# Side-chain changes in a minibinder against a DUF7661 protein

The target was a DUF7661 domain-containing protein from Pseudomonadota.

Target sequence: MQELRFNIFGTLIAICGIPGAWRAFYLGAEGKRRPADFIVPDDISADALCEYLADLFHEEATPRNNTATQITAPACQP

Starting binder: SEEERRIIREFLEEAIRLGEAVEAAGASEEAVRRYKRIAEEKAEEDIGGFESPDAKFIRAVLARRNFQLKSALRQLRWLLRRL

This is the structural model for those sequences.
Amino acid sequence: MQELRFNIFGTLIAICGIPGAWRAFYLGAEGKRRPADFIVPDDISADALCEYLADLFHEEATPRNNTATQITAPACQP
Amino acid sequence: SEEERRIIREFLEEAIRLGEAVEAAGASEEAVRRYKRIAEEKAEEDIGGFESPDAKFIRAVLARRNFQLKSALRQLRWLLRRL
């Protein structure tokens, strides 16, 4: 099962599964997953997830934190 | 269809308006539970027979077991912007 990770205006989000069966999580310290309080529409493809999340959370963008990106896995984190 | 899209738009506008009023009043747990119940009942009345992905998304957002008002409104606003 594949996990896709995103940094959405400073919020770390993991999306697991396949189109029609997406599961969403927030990522905390050390990558701990907590179930998200939103759903992903069934028809969103993997390559459209970042745009969906950016649109969904657009109000969270600030001048200093205005980037929504997919995190390449495995990420090089300390 | 165009008629279904118009009905969905009208439903979303009212559901968002009411949800925002609940937030402005302090979003007590009781008010949020009442809002969810009313919104689900109105969705059944207005779009209950619709099979479009948009109608299914609305029903899923409102029926979520661990319903959170702020998140639900975020999702409904997202859909409205796309109609």

All structures were computed models, and all binding outcomes were predicted from them rather than measured.

## The binder's scaffold and the target loop around Ile39

Leu18Arg changed a residue in binder helix 1 that made no lasting target contact. The variant was predicted to grip the target about as firmly as the starting design, which remained the running best. Arginine likewise stayed clear of the interface.

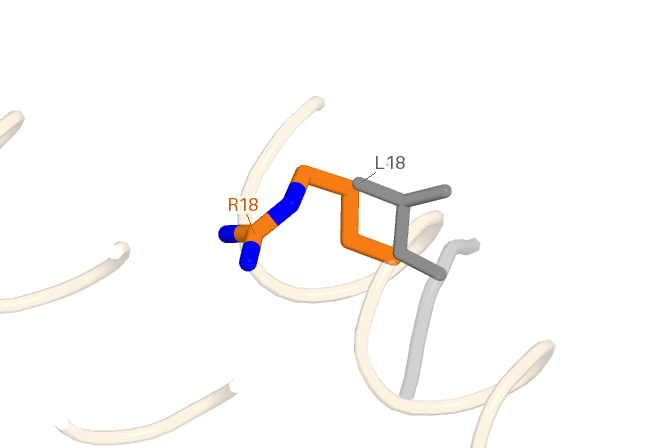
Leu18Arg, with no target residue near enough to draw; close-ups show old side chains in gray, new ones in orange and target residues in blue. Dashes in these pictures mark polar contacts in a single prediction; the text follows the consensus of the predictions, so the two can differ.

Phe57Met replaced a helix 3 ring that rested on target Ile39 and Pro41. The variant showed a predicted loss in affinity. Methionine reached only Pro41, and binder Val61 also lost Ile39, suggesting that the broad ring covered this nonpolar patch better.

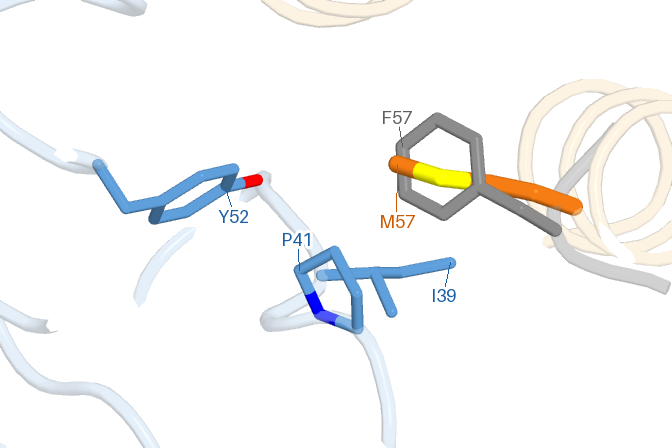
Phe57Met beside target Ile39, Pro41 and Tyr52.

Arg64Val replaced a binder loop residue that hydrogen-bonded to the target's Ala36 backbone and lay against Ile39. The change seemed not to matter for predicted binding. Valine only grazed target Asp37 and Ile39, but new contacts may have compensated: binder Ala60 met Ile39, and binder Gln75 bonded to the Asp37 backbone.

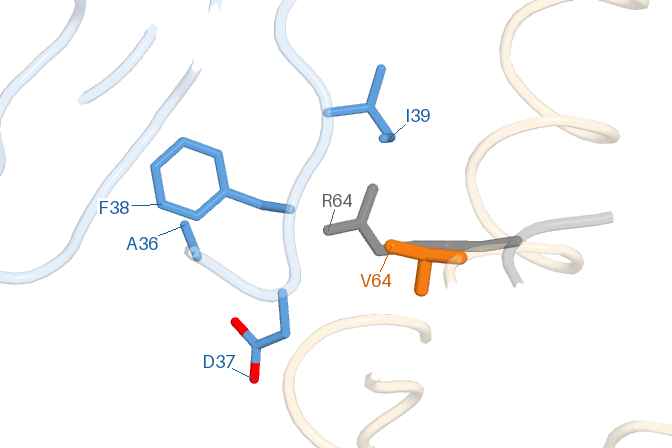
Arg64Val beside target Ala36, Asp37, Phe38 and Ile39.

Phe57Ile+Arg81Tyr altered the ring on target Ile39 and Pro41 and an arginine hydrogen-bonded to the target's Asp55 backbone. It yielded a binder expected to hold less firmly than the running best. Ile57 kept only Pro41 and Tyr81 found no stable partner. Either loss could have outweighed binder Gln75's new contacts with target Ile39 and Tyr52.

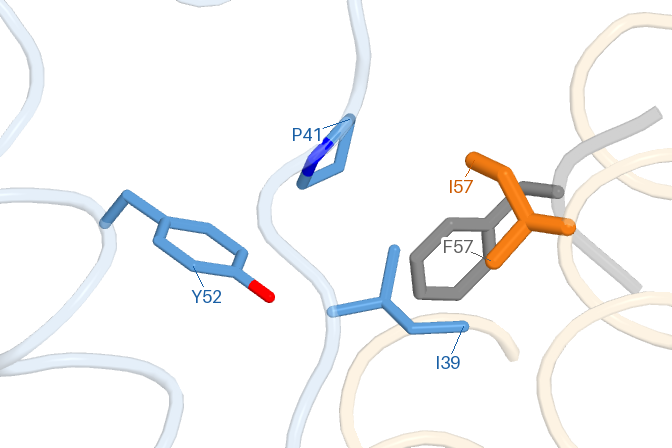
Phe57Ile beside target Ile39, Pro41 and Tyr52.

## Binder helix 4 and the target surface around Leu56

Gln75Val changed a residue that lay against target Phe38 and Leu56 and hydrogen-bonded to the Ile39 backbone. The computed loss in affinity was large. The binder could no longer be placed reliably, perhaps because valine lacks both glutamine's reach and its hydrogen-bonding amide.

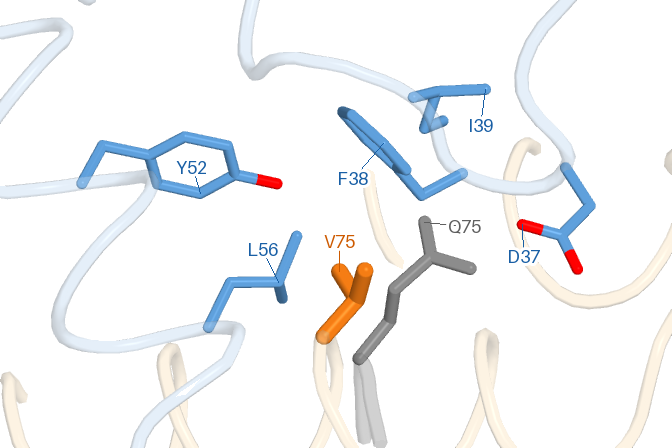
Gln75Val with target Phe38, Ile39 and Leu56.

Ala60Ile+Trp78Met replaced an alanine that skimmed target Ile39 and a tryptophan that covered target Pro41, Tyr52 and Asp55. The pair seemed to hurt modelled binding. Ile60 settled on Ile39 and binder Arg64 bonded to the target's Phe38 backbone, while Met78 exchanged Pro41 for target Leu56. Losing the wide indole ring plausibly cost more than was gained, though neither change was tested alone.

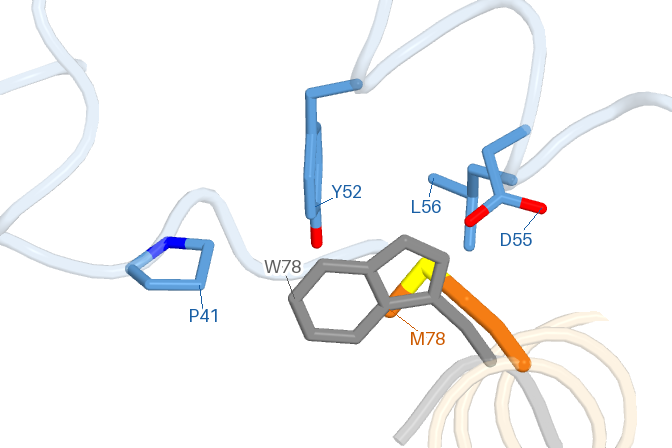
Trp78Met among target Pro41, Tyr52, Asp55 and Leu56.

Arg33Glu+Ser71Met changed a helix 2 arginine with no stable target partner and a serine that touched target Asp37 and bonded to its backbone. This binder was predicted to grip more firmly and became the running best. Met71 spanned target Asp37, Phe38, Leu56 and Phe57, whereas Glu33 stayed unengaged, so burial of nonpolar surface was the likelier, though unisolated, cause. Binder Arg74 traded target Phe57 for a salt bridge to Glu59, and binder Arg81 lost its backbone bond.

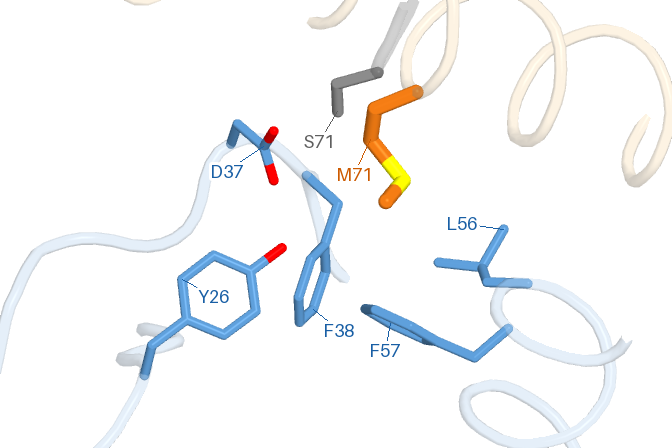
Ser71Met among target Asp37, Phe38, Leu56 and Phe57.

Phe57Gln+Trp78Gln replaced the phenyl ring on target Ile39 and Pro41 and the indole then on target Pro41, Ile44, Tyr52 and Asp55. Predicted affinity fell sharply. No dependable complex emerged, consistent with polar amides being poor substitutes for aromatic rings on a largely hydrophobic surface.

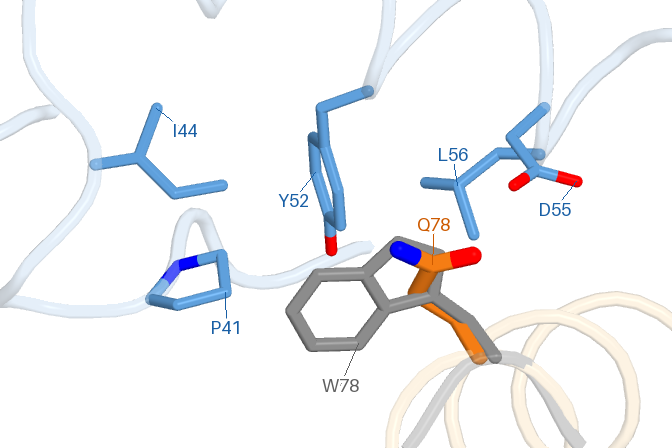
Trp78Gln, laid onto the earlier design's pose, with target Pro41, Ile44, Tyr52 and Asp55.

Phe57Trp+Met71Tyr enlarged both the ring on target Ile39 and Pro41 and the residue spanning target Asp37, Phe38, Leu56 and Phe57. The changes appeared to hurt predicted binding severely. The binder's placement became uncertain; crowding was a possible cause but could not be assigned to either site.

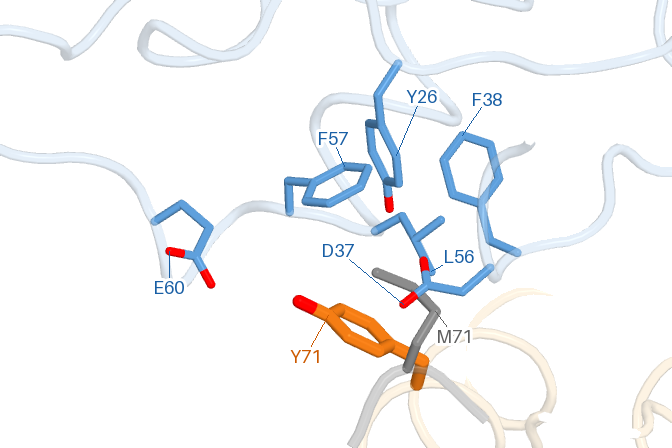
Met71Tyr with target Asp37, Phe38, Leu56 and Phe57.

Phe57Thr+Arg74Leu removed the ring on target Ile39 and Pro41 and an arginine salt-bridged to target Glu59 and Glu60. It yielded a binder expected to grip far less firmly than the running best. Thr57 retained only Pro41, and Leu74 merely brushed target Leu56. Lost packing and charge pairing probably both contributed, although binder Gln75 gained packing against Ile39.

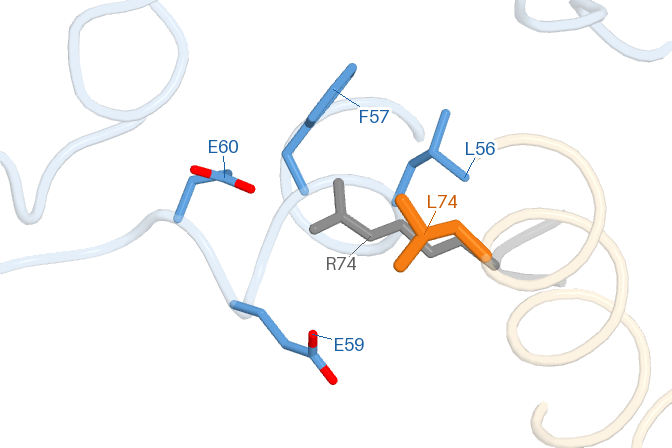
Arg74Leu near target Leu56, Phe57, Glu59 and Glu60.

Ala39Val+Arg74Lys changed a helix 2 alanine outside the interface and the arginine paired with target Glu59 and Glu60. The result was a computed loss in affinity. Val39 remained unengaged, Lys74 paired only with Glu59, and binder Gln68 lost target Asp37. Lysine's compact amine may have bridged the glutamates less well than arginine's broad guanidinium, though an effect of valine was not excluded.

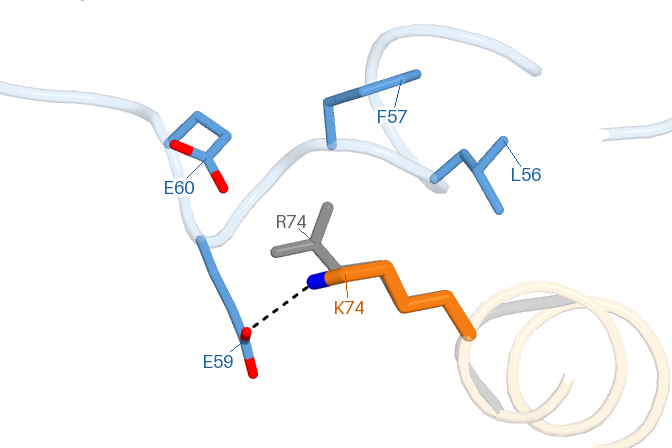
Arg74Lys near target Glu59 and Glu60.

Met71Ile+Arg82Asn replaced the methionine on target Asp37, Phe38, Leu56 and Phe57 and an arginine then lacking a regular partner. Modelled binding seemed to suffer greatly. Ile71 touched the same residues and Asn82 grazed target Asp55, so the contacts did not explain the loss.

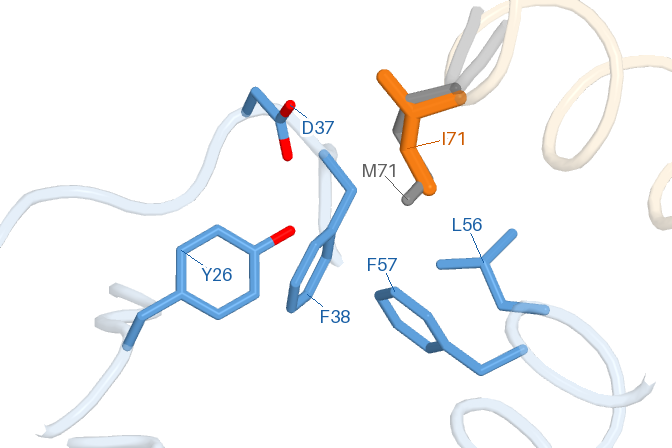
Met71Ile among target Asp37, Phe38, Leu56 and Phe57.

## The rim around target Asp37 and the binder's supporting helices

Pro53Val+Gln68Asn changed a helix 3 proline without lasting target contact and a loop glutamine resting on target Asp37. The binder was predicted to hold more firmly, and both changes were carried forward. Val53 reached target Asp43, while Asn68 stayed against Asp37 and added a hydrogen bond to it. Either contact could have supplied the gain.

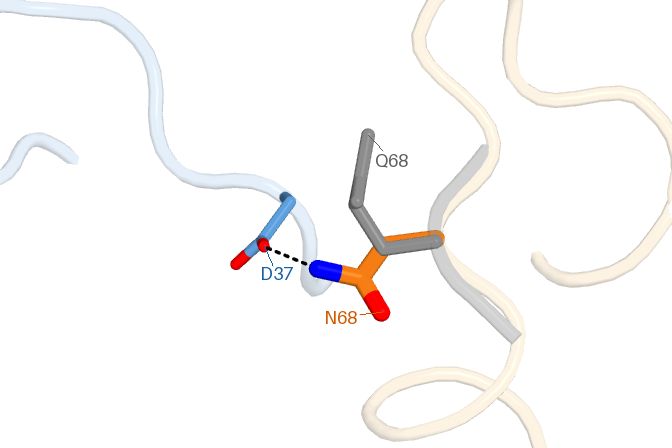
Gln68Asn beside target Asp37.

Ile8Leu altered a helix 1 residue away from the target. Predicted affinity was essentially unchanged, and the change was not kept. Leucine, similar in size and hydrophobicity, also stayed outside the interface.

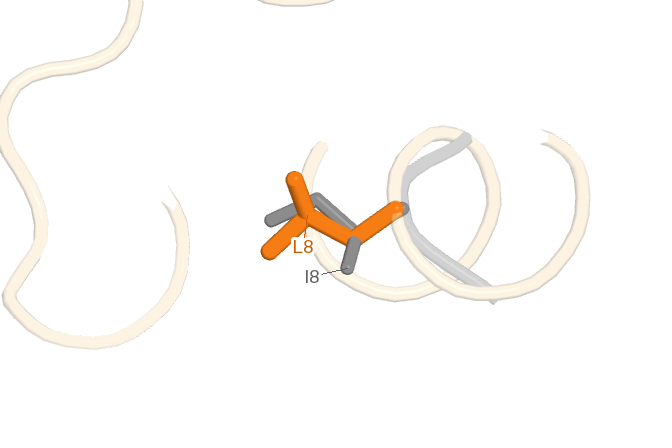
Ile8Leu, with no target residue near enough to draw.

Lys42Glu reversed the charge of a helix 2 residue with no persistent target contact. It seemed immaterial to computed binding and was not retained. Glutamate found no partner either, probably lying too far from the target's acidic residues to matter.

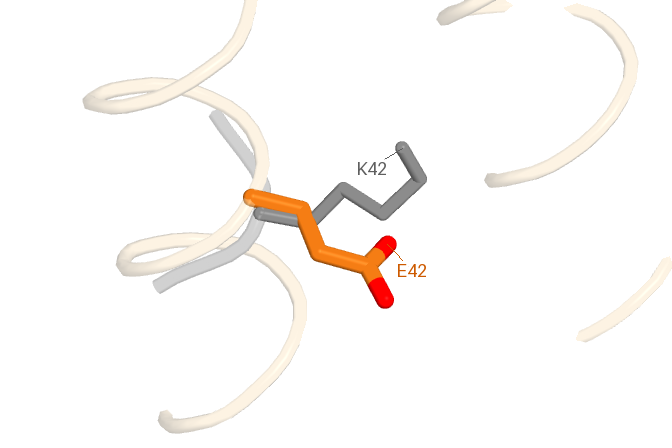
Lys42Glu, with no target residue within drawing range.

Arg64Met replaced the loop arginine, then bonded to the target's Ala36 backbone and touching Asp37 and Ile39. It yielded a binder predicted to grip more firmly, which became the running best. Met64 lay across target Asp37, Phe38 and Ile39. Binder Ala60 closed on Ile39, and binder Asn66 took over the Ala36 bond and touched Asp37. A long, uncharged side chain apparently suited this site, reaching Phe38 where valine had not.

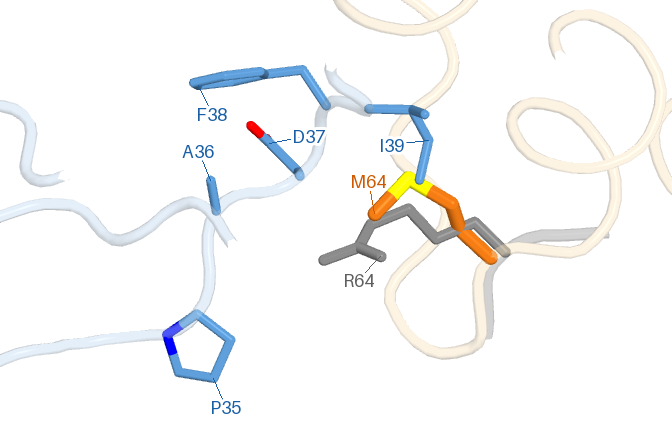
Arg64Met along target Ala36, Asp37, Phe38 and Ile39.

## The target's acidic side chains

Asn68Asp+Arg82Trp changed the asparagine hydrogen-bonded to target Asp37 and an arginine that by then formed a salt bridge with target Asp55. The variant lost predicted affinity. Asp68 put a negative charge beside Asp37, and Trp82 scarcely reached Asp55, so repulsion, the missing salt bridge or both were probably responsible.

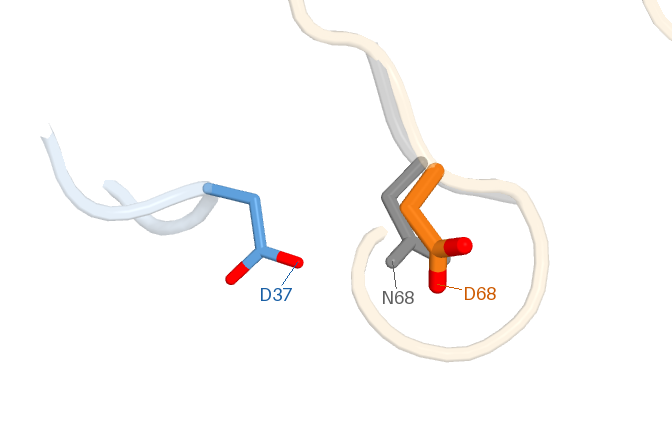
Asn68Asp beside target Asp37.

Lys56Arg+Met64Gln replaced a helix 3 lysine lacking a stable target partner and the methionine on target Asp37, Phe38 and Ile39. The pair seemed to make little difference to modelled binding and was not adopted. Gln64 kept those contacts and bonded to the Phe38 backbone, Arg56 paired with target Asp42, and binder Asn66 bonded to the target's Pro35 backbone. The cost of stripping water from these polar groups may have offset their new bonds.

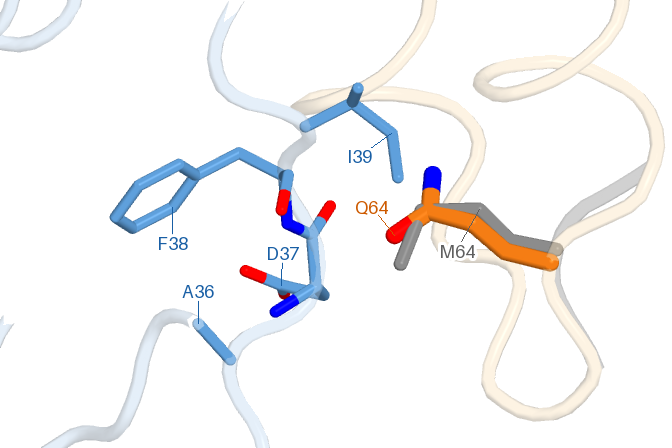
Met64Gln along target Ala36, Asp37, Phe38 and Ile39.

Met71Tyr+Arg74Tyr replaced the methionine on target Asp37, Phe38, Leu56 and Phe57 and the arginine that touched Leu56 and bridged target Glu59 and Glu60. The binder was expected to grip about as firmly as the running best, which was retained. Tyr71 kept only Asp37 and Phe57, but Tyr74 covered target Leu56, Phe57, Glu59 and Glu60, hydrogen-bonding to the last. Binder Lys70 paired with Glu60, and binder Arg81 regained its backbone bond, so the gains may have balanced the losses.

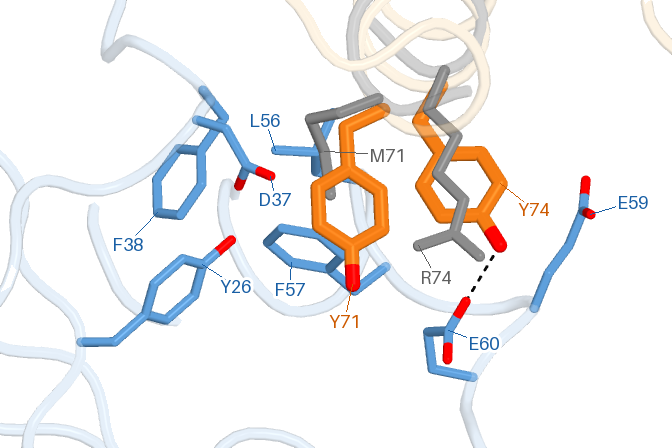
Arg74Tyr and Met71Tyr among target Asp37, Leu56, Phe57, Glu59 and Glu60.

## The whole interface

The best design overall carried Arg33Glu+Pro53Val+Arg64Met+Gln68Asn+Ser71Met. It was predicted to bind far better than the starting design, with a confidently modelled interface.

Final binder: SEEERRIIREFLEEAIRLGEAVEAAGASEEAVERYKRIAEEKAEEDIGGFESVDAKFIRAVLAMRNFNLKMALRQLRWLLRRL

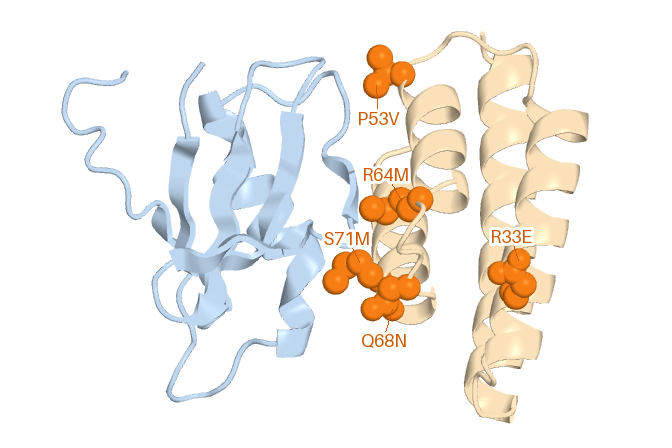
The final complex, with the target pale blue, the binder pale orange and side chains that differ from the start as orange spheres.

The predictions favored covering the target's nonpolar surface with phenylalanine at binder position 57, tryptophan at 78 and methionine at 71, with a long, uncharged residue at 64. Binder Gln75 combined packing with a backbone hydrogen bond. Toward the target's acidic residues, they favored asparagine at binder position 68, arginine at 74 and 82, and possibly valine at 53; paired tyrosines at 71 and 74 were a comparable alternative. Among these positions, only 57, 64 and 75 were changed alone, so the other preferences were less certain.

The predictions argued against replacing the binder's aromatic residues at 57 and 78, shortening Gln75, placing negative charge beside target Asp37, or giving up salt bridges without compensating contacts. Single changes away from the interface offered no predicted benefit.